Designing a nanobody against a putative phage-associated protein

A tyrosine sits directly after a lysine on a loop of our target, and the starting nanobody gathers its side chains around that ring. The target is a putative phage-associated protein from Butyricimonas faecihominis, or possibly one domain of it. Nothing here is measured: the structures are predicted, and each effect on binding is a computed judgement of the modelled interface.

Target: MKSEAIALANYFVDLAKRDNKPLRQWGLMKRVYITYGFYLALYDKSILDPTVDRVEAWDKGPVITTVQEQFKYYKGDITGKASIGDETPELTDNSVKAVADMVWKRYTGYTDQQLVDLLHREGTPWSLCYRKGANATIPDLYTKTYYLKIVENLRARKANEQ

Starting nanobody: EVQLVESGGGLVQAGGSLRLSCAASGRINSNWDIGWFRQAPGKERTFVARIKLKTGTTYYADSVKGRFTISRDNAKNTVYLQMNSLKPEDTAIYYCAADENKRTYDPEFYWGQGTQVTVSS

Backbone model:
Amino acid sequence: MKSEAIALANYFVDLAKRDNKPLRQWGLMKRVYITYGFYLALYDKSILDPTVDRVEAWDKGPVITTVQEQFKYYKGDITGKASIGDETPELTDNSVKAVADMVWKRYTGYTDQQLVDLLHREGTPWSLCYRKGANATIPDLYTKTYYLKIVENLRARKANEQ
Amino acid sequence: EVQLVESGGGLVQAGGSLRLSCAASGRINSNWDIGWFRQAPGKERTFVARIKLKTGTTYYADSVKGRFTISRDNAKNTVYLQMNSLKPEDTAIYYCAADENKRTYDPEFYWGQGTQVTVSS
């Protein structure tokens, strides 16, 4: 699958603007990672291309390196989208949009630090991989396994409501 | 050490053009990016444009796309920002910045002293 990382980041910029909510690079990164995790669980597919994208455990949480490269220059609120040359990548896959919309809604009330804390909890893919200074790879399987448990719990809750 | 010296700022009427230069020296190499930020009074520094020294790839803030062009002259180790169709809201101190591309959250950049751009209506 062609990498959707930058397009997804840009989609969250659009959602933040739509909702008149501030978005900073930590919060953006975490929402992109969480979407990547749910998509792995729901579709058994990655939105990343391993020849250009890396998923690594850094001191403030998981990093998708292509997103970090584009958005680290926003030292405050993110006020615009990332471009590659003259093009501004946009999501075209409705399944990715649907997962992104769910992630946006689910975590809309979280601060950047609350997202950091969430992704640092014991048993998370980050916690299993993090070594200070190593920028260690977080394997897709670790992320998929973690988000499968969340998806299973959500499906169990929905079944009880019916 | 890393030094960045900006020049080319000044006063210009709306609709006019200016070209900023950033002379870079020290341990900057092809793995770095050089770019421009701007800061209006009472506001945070905001990203304007950058160029990857390795590939020549350019990136722009939405507010300047189509009006500003970043380029480089590797022979002189200089990066340029051509600013066309200037608007009063472009008024700011423009800072050259160099990014070593360290793999860390919130990396520190190297900064020039800044050059004032004032766009009158």

Numbering runs sequentially along each chain, without an antibody scheme. The target's tyrosine is Tyr73, its neighbour is Lys72, and Glu69 and Gln70 lie on the helix just before them. The binder's CDR3 also reaches a second patch around target Trp58. Every substitution is in the binder and is made on the current lead, the best design so far.

Problem. Binder Arg50, in CDR2, packs against target Tyr73 and hydrogen-bonds to the Glu69 backbone. Pro107, in CDR3, touches target Lys72 and bonds through its backbone to Lys75. What do R50F and P107V do?

Solution. The variant ranks higher and becomes the current lead. Phe50 keeps only the Tyr73 packing, while Val107 preserves the proline's contacts. Binder Asp33 gains a salt bridge to Lys72, though Asp99 leaves Tyr73. A neutral ring may suit this lysine-rich loop better than arginine, but the valine could also contribute.

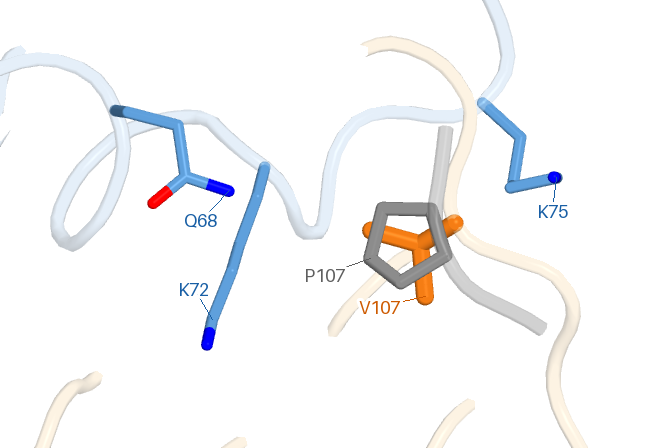
P107V beside target Gln68, Lys72 and Lys75, with the old side chain gray, the new one orange and target residues blue. Dashes in these pictures mark polar contacts in a single prediction; the text follows the consensus of the predictions, so the two can differ.

Problem. Binder Phe50 rests on target Tyr73. In CDR3, Asp99 pairs with Lys72, and Asp106 packs and hydrogen-bonds with Trp26. How do F50M, D99P and D106L fare?

Solution. They rank far lower, and no reliable pose emerges. Removing a ring and both acids may cost too much at once, and proline could distort CDR3.

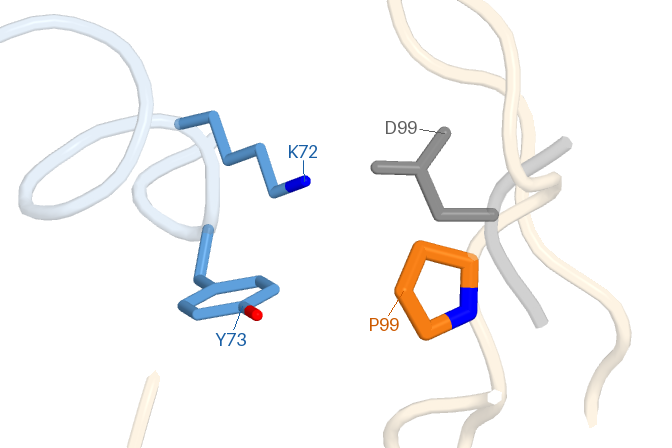
D99P with target Lys72 and Tyr73.

Problem. Binder Tyr105, in CDR3, nestles among target Trp26, Trp58, Lys60 and Val63, hydrogen-bonding to Lys30 and nearby backbone. Phe109, in the same loop, lies against target Tyr73 and Lys75. What follows from Y105F and F109W?

Solution. This pair ranks lower. Phe105 still touches both tryptophans and Val63 but makes no hydrogen bonds, and Trp109 keeps only Tyr73. The missing hydroxyl is a plausible cause, though the larger ring at 109 may share the blame.

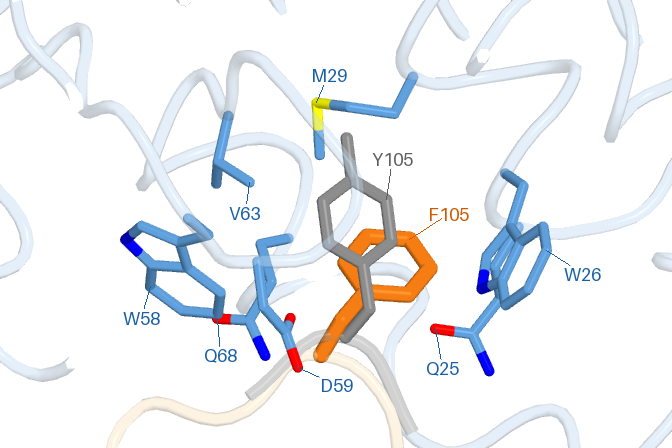
Y105F among target residues including Trp26, Met29, Trp58 and Val63.

Problem. Take the same binder residues, Tyr105 by the target's tryptophans and Phe109 by Tyr73 and Lys75. What about Y105D and F109Y?

Solution. The variant ranks higher, and both substitutions carry forward. Asp105 touches target Trp58 and Lys60 and hydrogen-bonds to the backbone of Asp59 and Lys60, despite the like charge on Asp59. Tyr109 bonds to the Lys72 backbone and packs on Lys75. Much packing disappears at 105, so polar contacts may matter more than bulk there, although neither change is tested alone.

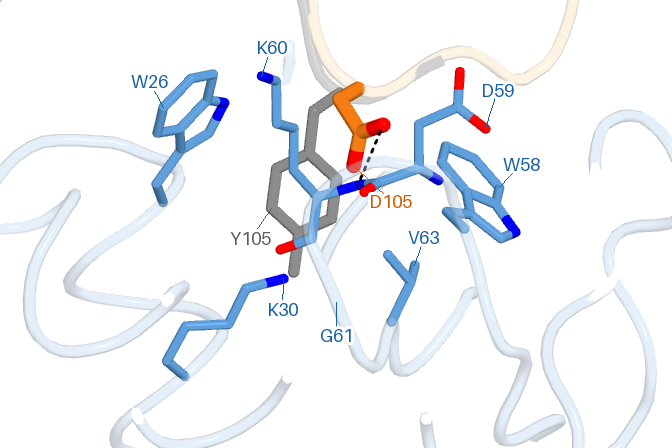
Y105D with target residues including Trp26, Trp58, Asp59 and Lys60.

Problem. Binder Asp99 forms a salt bridge with target Lys72, and Val107 leans on the same lysine. What happens with D99N and V107N?

Solution. The ranking holds about level, and the lead stays. Asn99 has no steady contact, whereas Asn107 packs on Lys72 and bonds to its backbone. That new bond may offset the lost salt bridge.

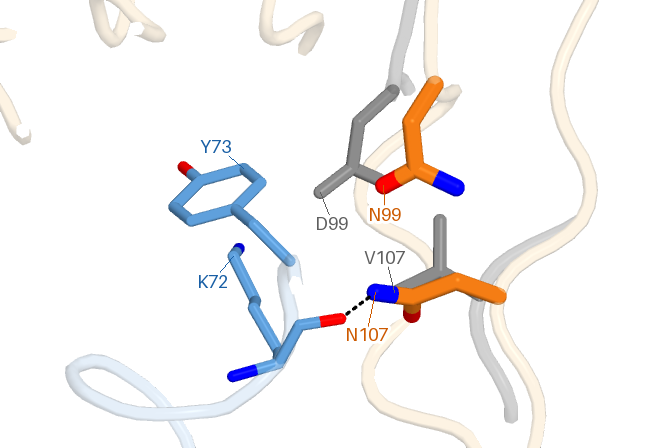
V107N and D99N with target Lys72 and Tyr73.

Problem. Binder Asp99 still pairs with target Lys72, while Asp105 holds the backbone of Asp59 and Lys60. Where do D99Y and D105N leave us?

Solution. Lower in the ranking. Asn105 keeps the aspartate's packing and hydrogen bonds, but Tyr99 merely packs on Lys72. Binder Val107 loses that lysine, and Asp106 loses target Trp26. The disturbance around Lys72 seems the likelier cause.

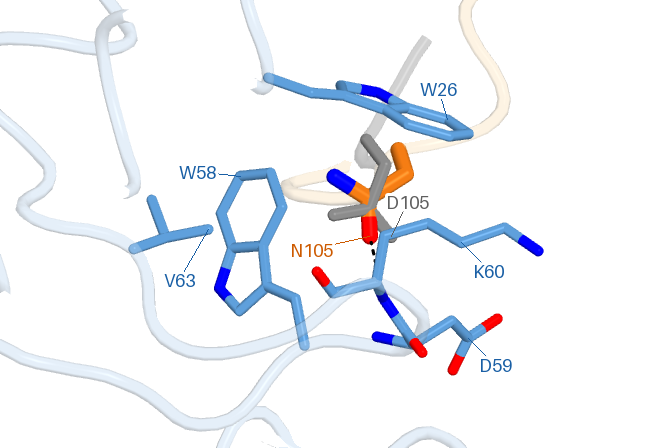
D105N with target Trp26, Trp58, Asp59, Lys60 and Val63.

Problem. In CDR2, binder Phe50 touches target Tyr73, and Tyr59 touches both Gln70 and Tyr73. Asn101, in CDR3, hydrogen-bonds to Lys72. What is the effect of F50L, Y59E and N101D?

Solution. The variant ranks far lower, with no dependable placement on the target. Stripping rings from around Tyr73 while adding acids near the target's Glu69 could explain it, but the effects cannot be separated.

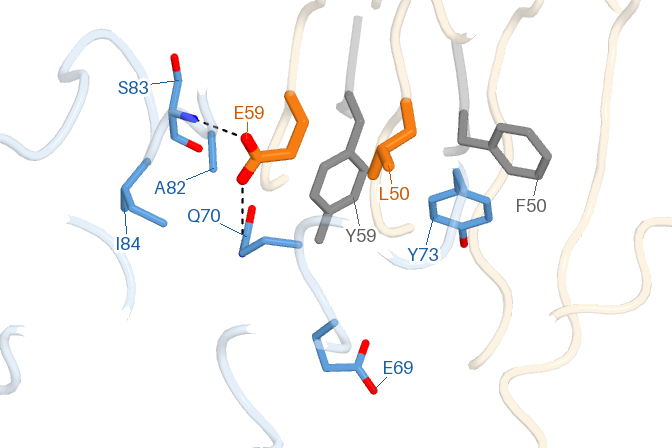
Y59E and F50L with target residues including Glu69, Gln70 and Tyr73.

Problem. Binder Asp33, in CDR1, pairs with target Lys72 and hydrogen-bonds to Tyr73. In CDR2, Thr55 has no steady contact, and Tyr59 lies on Gln70 and Tyr73. How do D33Y, T55S and Y59L compare?

Solution. Together they rank higher, giving a new lead. Tyr33 packs on Lys72 and Tyr73 and hydrogen-bonds to Glu69. Leu59 touches only Gln70, and Ser55 makes no steady contact. Binder Asp99 regains Tyr73, which Val107 now touches too. The gain probably reflects a closer enclosure of Lys72 and Tyr73, with Asp99 still supplying the countercharge.

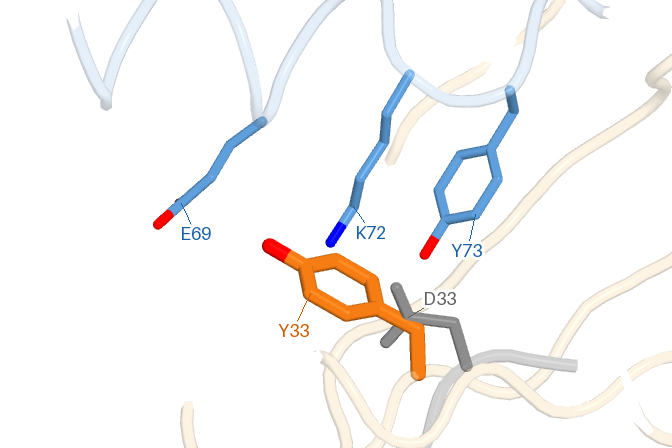
D33Y with target Glu69, Lys72 and Tyr73.

Problem. Binder Asp99 now pairs with target Lys72 and both packs and hydrogen-bonds with Tyr73. Asn101 also bonds to Lys72. What do D99E and N101E bring?

Solution. A far lower rank. Glu99 keeps the salt bridge and hydrogen bond but loses its packing, Glu101 finds no steady partner, and Val107 leaves Tyr73. Complementary charge seems insufficient, perhaps because the longer side chains fit poorly.

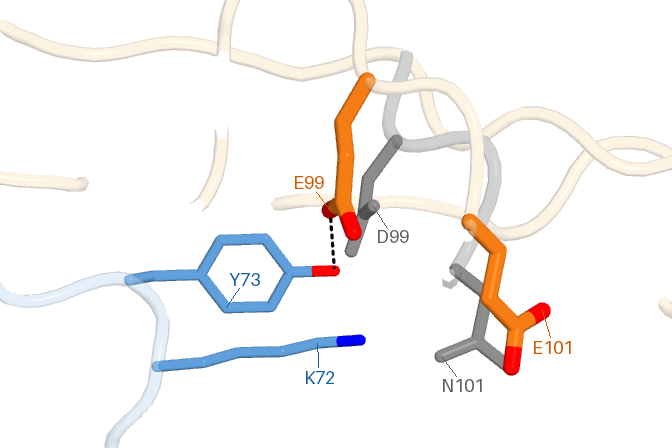
D99E and N101E with target Lys72 and Tyr73.

Problem. Binder Tyr33, Asp99 and Asn101 all meet target Lys72, and the first two also touch Tyr73. What comes of Y33W, D99Y and N101F?

Solution. No trustworthy pose forms, and the variant ranks far lower. The large rings probably crowd the lysine while removing its polar partners.

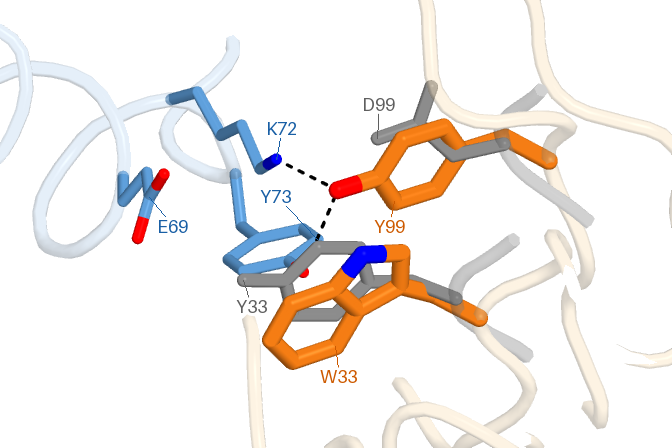
D99Y and Y33W with target Glu69, Lys72 and Tyr73.

Problem. Binder Asp99 links target Lys72 and Tyr73, and Tyr109 now rests on Tyr73. How does the design respond to D99N and Y109F?

Solution. It ranks far lower. Asn99 keeps only its Tyr73 packing, while Phe109 touches Tyr73 and Lys75. Binder Tyr33 slips off Lys72, and Val107 off Tyr73. D99N was tolerated earlier alongside Asn107, so the cost here may reflect a lost salt bridge with nothing to replace it, the missing hydroxyl at 109, or both.

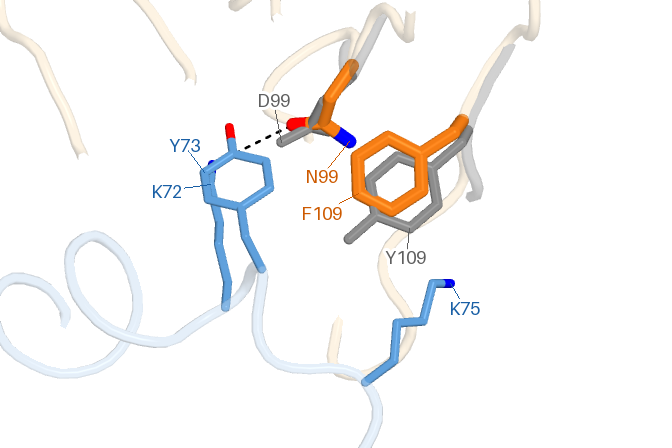
D99N and Y109F with target Lys72, Tyr73 and Lys75.

Problem. Binder Phe50 and Tyr109 both pack against target Tyr73. Arg103, in CDR3, pairs with Glu56, lies on Trp58 and Asn135, and sits near the like-charged Arg54. What do F50D, R103I and Y109W yield?

Solution. The variant ranks far lower and cannot be placed with confidence. Aspartate is presumably a poor neighbour for the Tyr73 ring, and isoleucine cannot pair with Glu56, but no single cause is isolated.

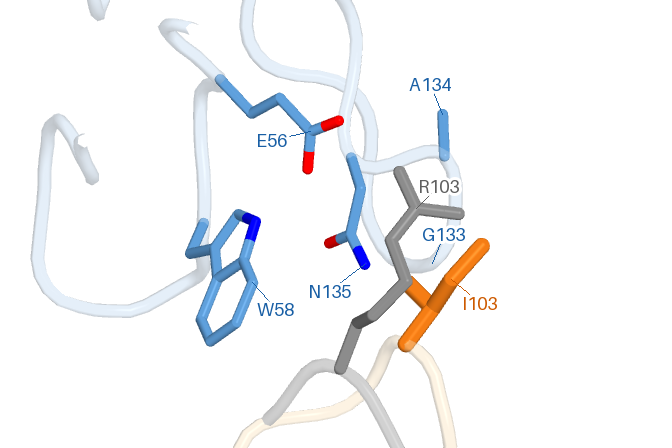
R103I, laid onto the earlier design's pose, with target residues including Glu56, Trp58 and Asn135.

Problem. Binder Tyr33 touches target Glu69, Lys72 and Tyr73, and Phe50 touches Tyr73. What if Y33D and F50R restore the starting residues?

Solution. The result ranks far lower. Both still touch Tyr73, and Arg50 hydrogen-bonds to Gln70, but Asp33 sits near the like-charged Glu69. Binder Leu59 loses Gln70, and Val107 loses Tyr73. This supports the earlier inference that neutral rings suit this pair of positions.

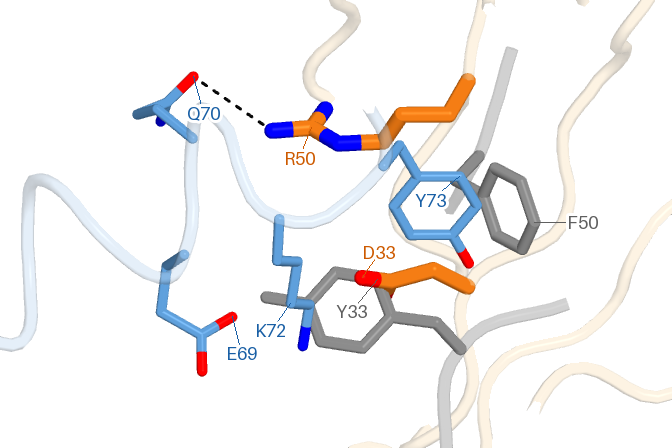
Y33D and F50R with target Glu69, Gln70, Lys72 and Tyr73.

Problem. Binder Tyr33 and Phe50 flank target Tyr73, while Asn101 bonds to Lys72. What is the verdict on Y33I, F50P and N101I?

Solution. Far lower in rank, without a credible pose. Hydrophobicity alone probably cannot replace the rings and hydrogen bonds, and proline may disturb the binder's fold.

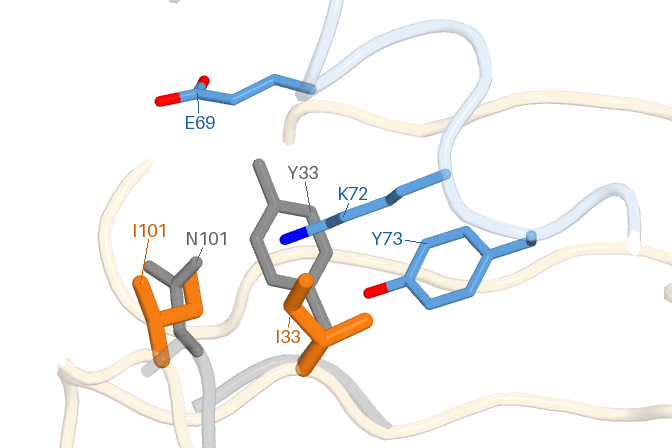
Y33I and N101I, laid onto the earlier design's pose, with target Glu69, Lys72 and Tyr73.

Problem. Binder Arg103 pairs with target Glu56 and lies on Trp58 and Asn135. Further along CDR3, Thr104 just brushes Trp58 and Gln68, and Asp106 grazes Trp26. How do R103Y, T104L and D106P perform?

Solution. They rank far lower, and the pose is uncertain. Losing the Glu56 salt bridge may matter, as may a loop reshaped by proline.

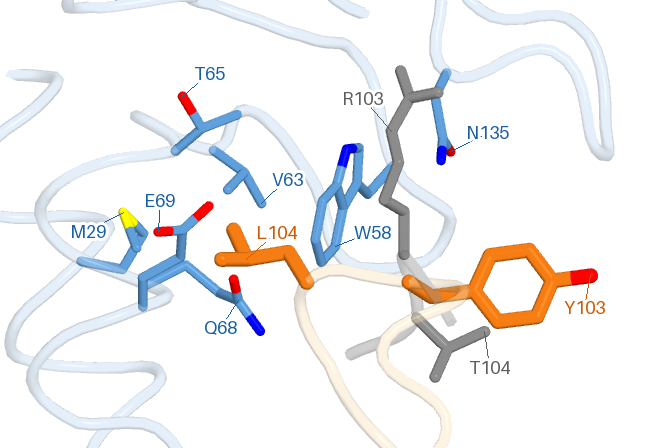
T104L and R103Y, laid onto the earlier design's pose, with target residues including Trp58, Gln68 and Asn135.

Problem. Binder Asn31, in CDR1, has no steady contact, and Leu59 rests on target Gln70. What do N31D and L59Y change?

Solution. The variant ranks lower. Asp31 makes no steady contact either. Tyr59 adds packing on Tyr73, but binder Asp99 loses that ring and Asn101 loses its bond to Lys72. The larger side chain may unsettle these contacts, although the added charge at 31 cannot be excluded.

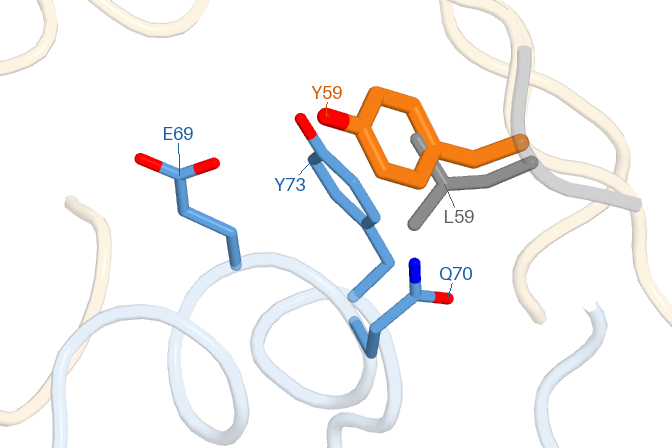
L59Y with target Glu69, Gln70 and Tyr73.

The best design overall carries D33Y, R50F, T55S, Y59L, Y105D, P107V and F109Y. It ranks far higher than the start, and its interface is predicted with confidence.

Final nanobody: EVQLVESGGGLVQAGGSLRLSCAASGRINSNWYIGWFRQAPGKERTFVAFIKLKSGTTLYADSVKGRFTISRDNAKNTVYLQMNSLKPEDTAIYYCAADENKRTDDVEYYWGQGTQVTVSS

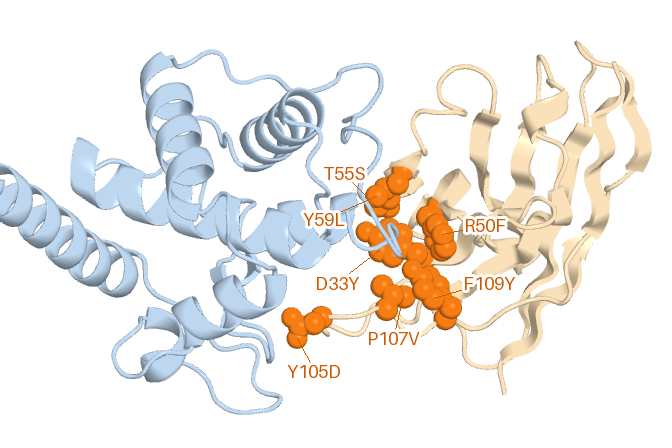
The final complex, with the target pale blue, the binder pale orange and side chains that differ from the start as orange spheres.

What does this target want? The predictions favor enclosing its Tyr73 and Lys72 with aromatic rings at binder positions 33, 50 and 109, helped by Val107 and framework Phe47. Beside those rings they favor short polar side chains, Asp99 and Asn101, to engage the lysine, and a compact leucine at 59 against target Gln70. At the second patch, they favor binder Arg103 reaching target Glu56 and Trp58, and Asp105 bonding to the backbone of Asp59 and Lys60. Framework Asp62 and Lys65 complete the binder's interface along target Gly80, Lys81 and Ser83.

Since substitutions always come in groups, the cautions apply to combinations. The predictions disfavor giving up the ring at binder position 50, longer or bulkier side chains at 99 and 101, removing Arg103, and adding prolines to the contact loops.